Engineer: The target is the gamma-glutamylcyclotransferase AIG2-like domain-containing protein from Filimonas zeae, possibly just one domain of it.

Target sequence: MIMEQVIHSLNNKKNIFTDRFGHLSYPDVSATEASLLQKQHPGHAFIVYGGLAPGGMHYNFIKNIRGQWQQCTIQGRLENKGWGADLGYAGYRTAGEEEAQAITAHILFSEDMGHHWQRLDEFVGEGYIRQLTRYTLEDGTEGVGYVYVVRTDIY

Starting minibinder: SYVAEVLDRFKRTGNLDDPRDPGIVARLRSEIDEMEHSGDDDAQFYAGPARALLDLIVAKVASQ

Folding the sequences together gives this model.
């Protein structure tokens, strides 16, 4: 199964929860899906765009989460949508290869992320959905992490 | 909570009730401070992001 099909399947899973060890747990995963989760630990990788710098909107969501920061690139579009747009911050959406652009972002690698996802989801609200996407680090390393995508069916 | 309800309304509508009213902003700041110093982990987690969002909203209103 190609990587994109596995990511798509995981993004459609229901009833994801934080287990007793602080890890995101996906019910009913295939062996291939489980292998991606084990190798990539996407529940520990939080991709942030737009407002990461001190004083930015996104920084205050995560400034106290322990972890390591790196720069990354994700593929998609930034659009003037989402409640952050009312404050001057564009929102991210995925796009097909012909439309997608390289977007510079930052990624937080934190073993503590599992304890924060529910609170983050609740704070950003129903205008966004947390989705797995592929990232590329500055050294060319590729992986899978979570990013908040603006729900275009609302905005 | 009051803070959550008011900020959720902003997220849906783009408006606080009256963000330029010193009374409503002062109340929000006071309740955010209480959240930060509470014994409730969820409230403590939300206090920082809520304060940052309120500051941005106030700054935007002041620039109009």
């Amino acid at each position: 199964m190609i990587m994109e099909q596995v990511i798509h399947s995981l993004n459609n899973k229901k009833n994801i929860f934080t287990d007793r060890f602080g890890h995101l747990s996906y019910p009913d995963v295939s062996a291939t899906e489980a292998s991606l989760l084990q190798k990539q630990h996407p529940g520990h990788a939080f991709i942030v765009y737009g407002g990461l710098a001190p004083g930015g909107m996104h920084y205050n969501f995560i400034k106290n989460i322990r972890g390591q920061w790196q720069q990354c690139t994700i593929q998609g579009r930034l659009e003037n949508k989402g409640w952050g747009a009312d404050l001057g911050y564009a929102g991210y959406r995925t796009a097909g290869e012909e439309e997608a652009q390289a977007i510079t972002a930052h990624i937080l690698f934190s073993e503590d992320m599992g304890h924060h996802w529910q609170r983050l989801d609740e704070f950003v609200g129903e205008g966004y959905i947390r989705q797995l996407t592929r990232y590329t680090l500055e050294d060319g390393t590729e992986g899978v992490g979570y990013v908040y995508v603006v729900r275009t069916d609302i905005y | 909570s009051y803070v959550a309800e008011v900020l959720d309304r902003f997220k849906r509508t783009g408006n606080l009730d009256d963000p330029r009213d010193p009374g409503i902003v002062a109340r929000l700041r006071s309740e955010i401070d209480e959240m930060e110093h509470s014994g409730d982990d969820d409230a403590q987690f939300y206090a920082g992001p809520a304060r940052a969002l309120l500051d941005l909203i106030v700054a935007k209103v002041a620039s109009q």

Analyst: All structures and binding outcomes here are computed predictions, not measurements.

Engineer: The first trial is F10->I + F45->L + L53->Y. Binder F10 touches target L87, F45 touches target H116 and R119, and L53 touches target W83 and F123. Does the binder attach better?

Analyst: No, it is predicted to attach less well, so the starting design remains the incumbent. No reliable pose emerges, and the three replacements cannot be judged separately.

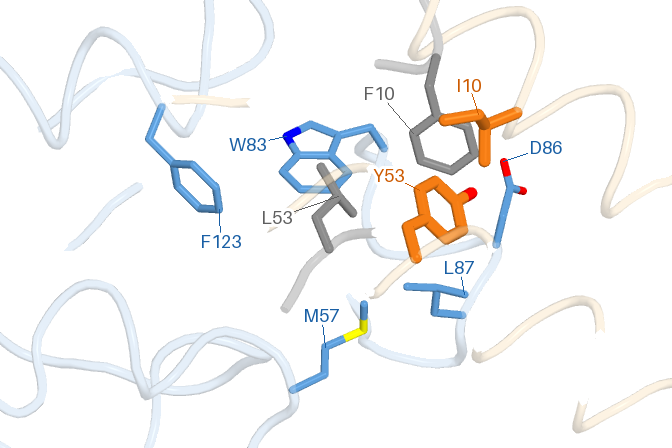
L53->Y and F10->I near target W83, L87 and F123, with old side chains gray, new ones orange and target residues blue. Only one of the repeated predictions is pictured each time, with dashes for its possible hydrogen bonds; the text counts only contacts that most of the models share.

Engineer: Binder D42 forms a salt bridge with target R119, while K60 lies against target D86 and L87, hydrogen-bonding to D86's backbone. Does D42->W + K60->G weaken binding?

Analyst: Yes, predicted binding is weaker, and placement is uncertain. Losing either charged side chain could be responsible.

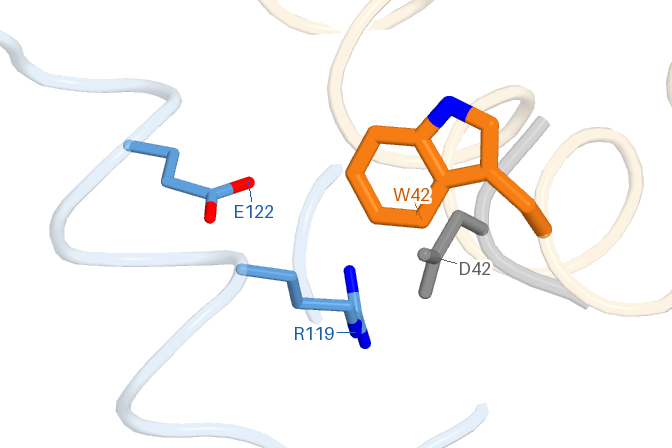
D42->W near target R119 and E122.

Engineer: Is P49->L neutral? That helix 3 proline rests against target F61 and F123.

Analyst: No, it is predicted to be beneficial and becomes the incumbent. Leucine keeps both contacts and adds target L120, though binder K60 eases off target D86. It probably fills this hydrophobic patch better and suits the helix more than proline.

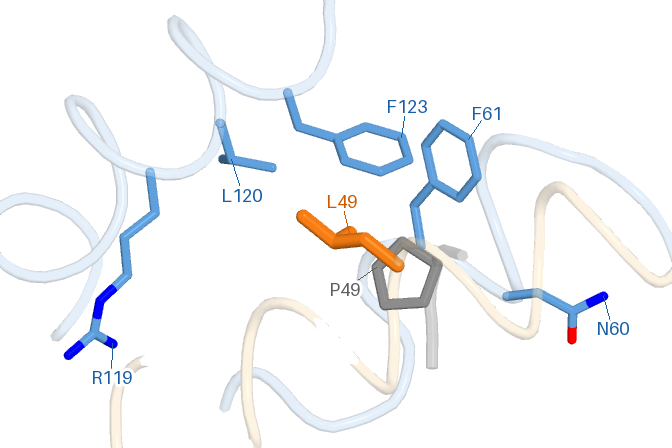
P49->L near target F61, L120 and F123.

Engineer: With that leucine against target F61, L120 and F123, does L49->E improve attachment?

Analyst: No, predicted attachment is far poorer, with no dependable pose. Burying a charge among hydrophobic side chains is probably costly.

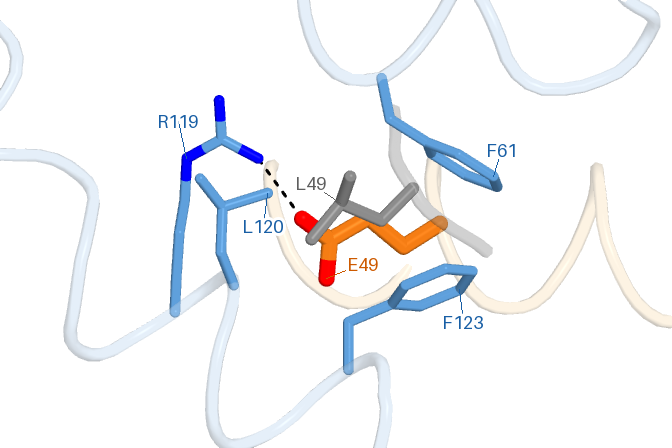
L49->E near target F61, L120 and F123.

Engineer: Binder K11, in helix 1, lies on target W83 and hydrogen-bonds to target F123's backbone. Does K11->P weaken binding?

Analyst: Yes, greatly, in the prediction, and the pose is unresolved. Proline cannot donate that hydrogen bond and may distort the helix.

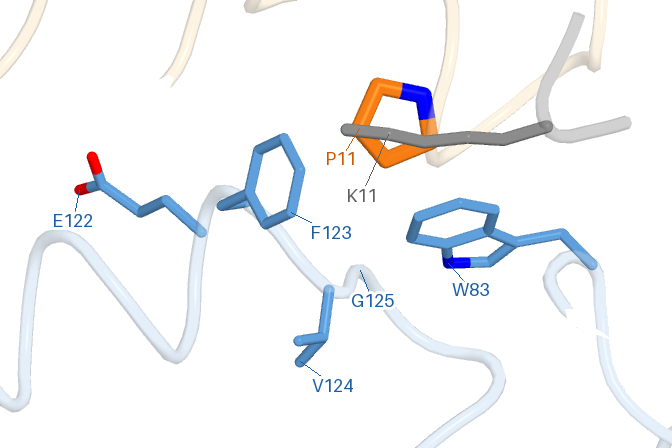
K11->P near target W83 and F123.

Engineer: Is F10->L + K11->Y + K60->P neutral? Binder F10 meets target L87, K11 meets target W83 and F123, and K60 now only grazes target D86 and L87.

Analyst: No, it is predicted to be highly detrimental, with no trustworthy pose. Altered helix 1 contacts or a proline in helix 3 could each contribute.

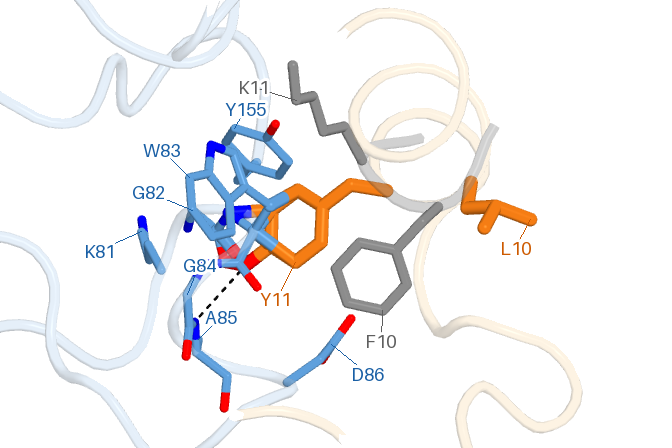
K11->Y and F10->L near target W83 and D86.

Engineer: Binder F45 sits against target H116, R119 and L120. Does F45->M attach better?

Analyst: No, it is expected to attach less well, and its placement is unclear. Methionine is hydrophobic too, so the flat, rigid ring may be what matters.

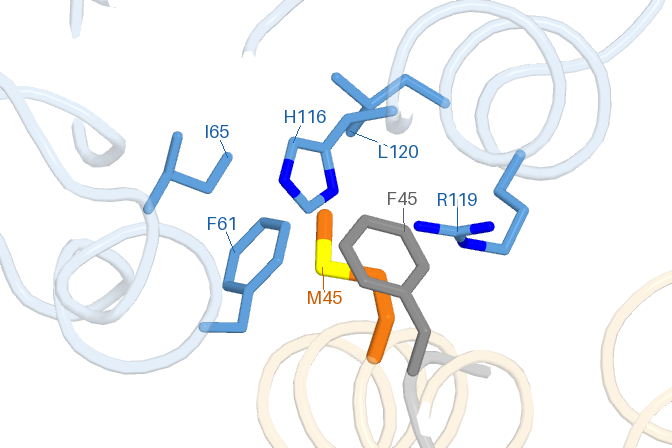
F45->M near target H116, R119 and L120.

Engineer: Does D42->W + L49->P weaken binding? Binder D42 pairs with target R119, and L49 contacts target F61, L120 and F123.

Analyst: Yes, predicted binding is far weaker, without a settled pose. This undoes the helpful leucine, and losing the salt bridge may add to the cost.

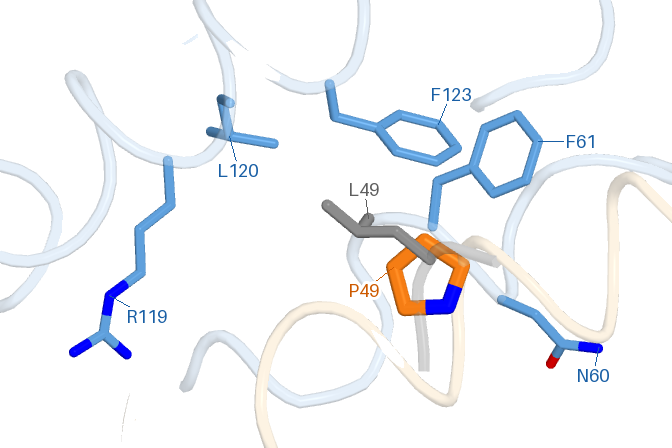
L49->P near target F61, L120 and F123.

Engineer: Is F10->V + D42->L + L53->W neutral? The old residues contact target L87, R119, and W83 with F123, respectively.

Analyst: No, the predicted harm is large, and no firm pose appears. Tryptophan may crowd the target's rings, but this trial cannot single it out.

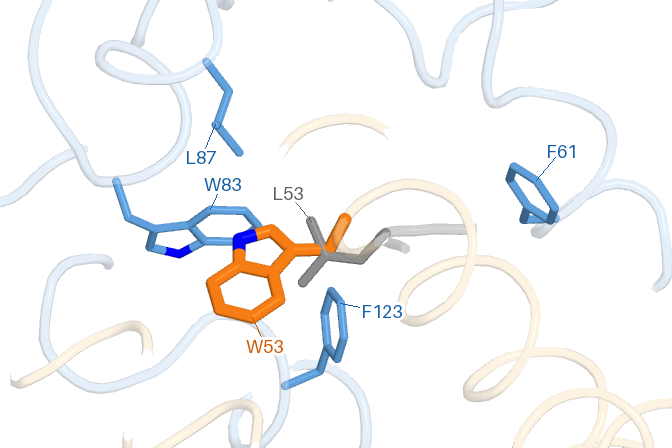
L53->W near target W83 and F123.

Engineer: Does K11->V improve attachment, replacing the lysine that touches target W83 and bonds to F123's backbone?

Analyst: No, attachment is predicted to be much poorer, with the pose uncertain. Valine probably lacks the reach, and its side chain has no hydrogen-bond donor.

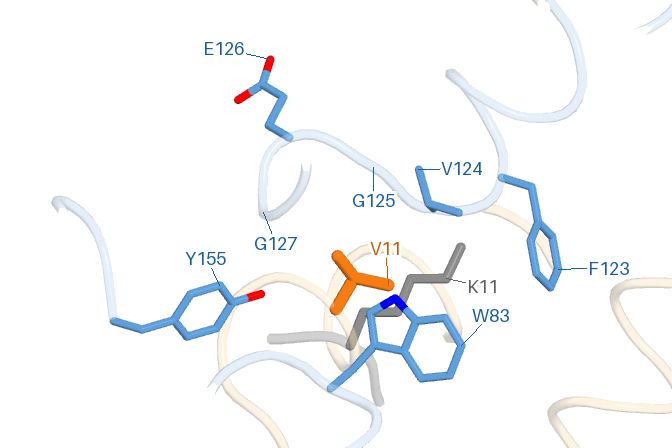
K11->V near target W83 and F123.

Engineer: In helix 3, binder Y46 rests on target F123, which A50 only brushes. Does Y46->F + A50->D weaken binding?

Analyst: No, predicted binding is stronger, making this the incumbent. F46 contacts target R119, E122 and F123, while D50 still only brushes F123, and binder I57 leaves target L87. Dropping the hydroxyl may let the ring settle better, though neither replacement is isolated.

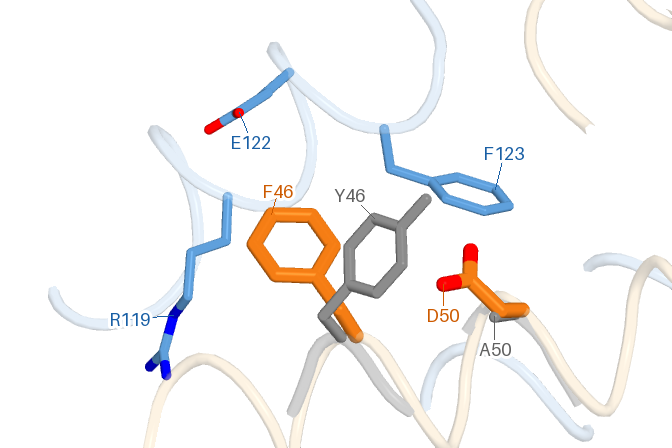
Y46->F and A50->D near target R119, E122 and F123.

Engineer: Is F10->V neutral by itself? The ring lies against target L87.

Analyst: No, it is predicted to be very detrimental, leaving no convincing pose. The large ring probably supplies packing that valine cannot, which may also bear on the earlier combinations changing F10.

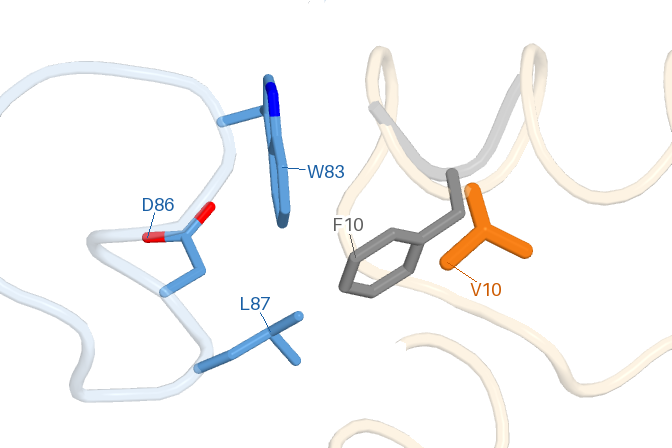
F10->V near target W83, D86 and L87.

Engineer: Binder N15, in a loop, and E31, in helix 2, have no steady target contact, and G48 skims target N60. Does N15->S + E31->A + G48->T attach better?

Analyst: Yes, it is predicted to attach better and becomes the incumbent. T48 hydrogen-bonds to target N64, and binder L56 gains target F61, while S15 and A31 make no lasting contact. The new bond is a plausible but unisolated cause.

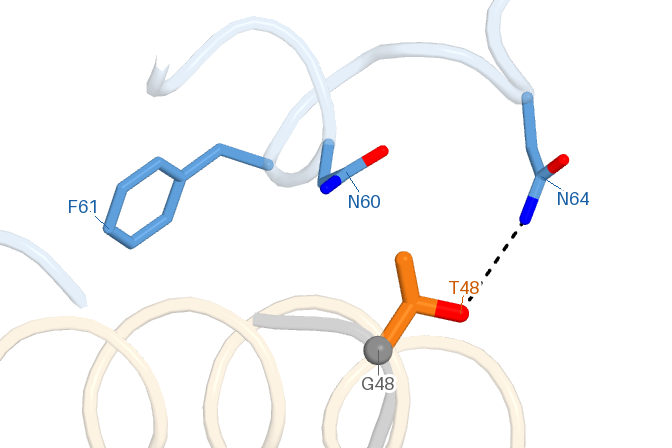
G48->T near target N60, F61 and N64.

Engineer: Does F46->Y + A52->Q + L56->E weaken binding? Binder F46 now touches target R119 and E122, A52 touches target N60 and F61, and L56 touches target M57, H58, F61 and L87.

Analyst: Yes, modelled binding is far weaker. Y46 hydrogen-bonds to target E122, and E56 to target Y89 and M57's backbone. However, Q52 and E56 lose target F61, which binder F45 picks up, and binder F45 and L49 lose target L120. The new bonds apparently do not repay the lost hydrophobic packing.

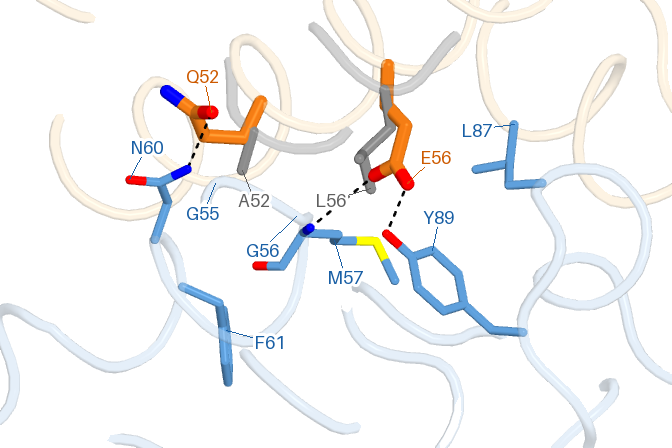
L56->E and A52->Q near target M57, N60, F61 and Y89.

Engineer: Is L16->M + P19->F + R51->S neutral? Neither those two loop residues nor R51, in helix 3, steadily touches the target.

Analyst: No, it is predicted to be beneficial and becomes the incumbent. M16 reaches target D86, while F19 and S51 make no steady contact. Binder F10 gains target W83 and D86, I57 regains target L87, and K60 loses its hold on D86. The altered loop may seat helix 1 better, but the credit cannot be divided.

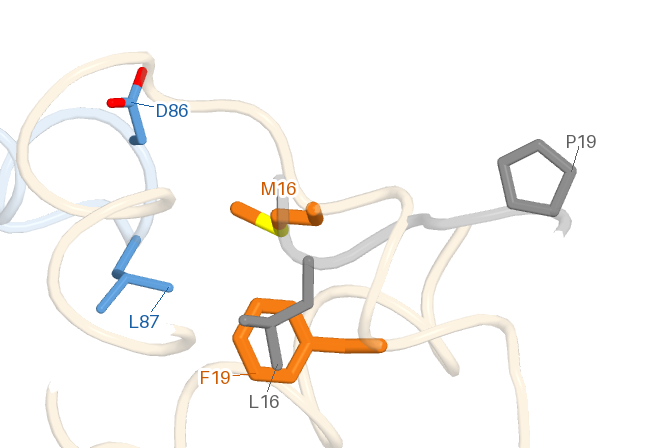
L16->M and P19->F with target D86 and L87, the old binder laid onto the new pose.

Engineer: Binder K11 now lies against target W83 and F123, still bonding to the latter's backbone. Does K11->I attach better?

Analyst: No, it is predicted to attach far less well. Isoleucine keeps W83 but loses F123 and the hydrogen bond. As with the other replacements here, lysine's long chain and amino tip seem to be missed.

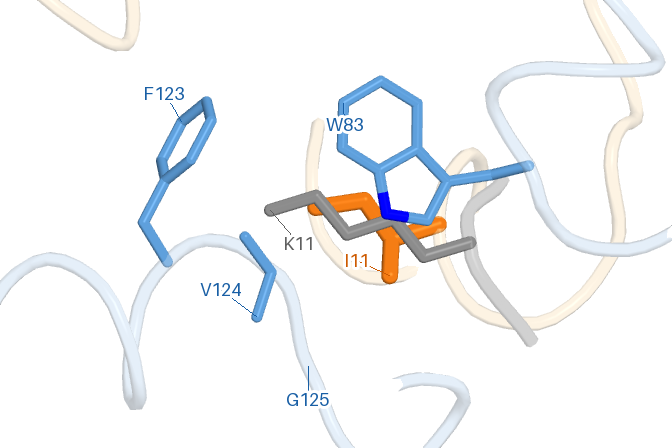
K11->I near target W83 and F123.

Engineer: Which design is best overall?

Analyst: The incumbent, whose predicted binding is far better than the start's, with a confidently modelled interface. It carries N15->S + L16->M + P19->F + E31->A + Y46->F + G48->T + P49->L + A50->D + R51->S.

Final sequence: SYVAEVLDRFKRTGSMDDFRDPGIVARLRSAIDEMEHSGDDDAQFFATLDSALLDLIVAKVASQ

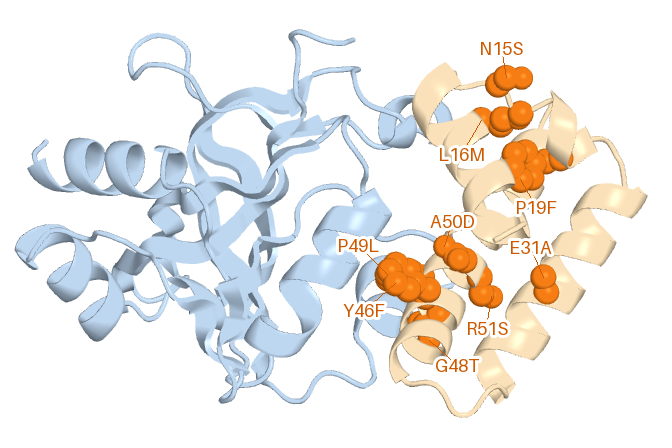
The final complex, with the target pale blue, the binder pale orange and side chains differing from the start as orange spheres.

Engineer: What does this target want from a binder?

Analyst: The predictions favor a hydrophobic helix 3 face, with binder L49 on target F61 and F123, L53 on target W83 and F123, and L56 on target M57 and Y89. They favor rings at binder F45, against target I65, H116, R119 and L120, and F46, against target R119, E122 and F123. Nearby, binder D42 supplies an acid for target R119. In helix 1, they favor F10's ring on target W83, D86 and L87, and K11 reaching target F123's backbone.

Single replacements argue against charge or proline at binder position 49, methionine at 45, valine at 10, and proline or branched hydrophobic residues at 11. The case for binder D42, F46, L53, L56 and the loop's M16 is less certain, resting on combined replacements. Even so, the predictions discourage trading hydrophobic packing for extra hydrogen bonds.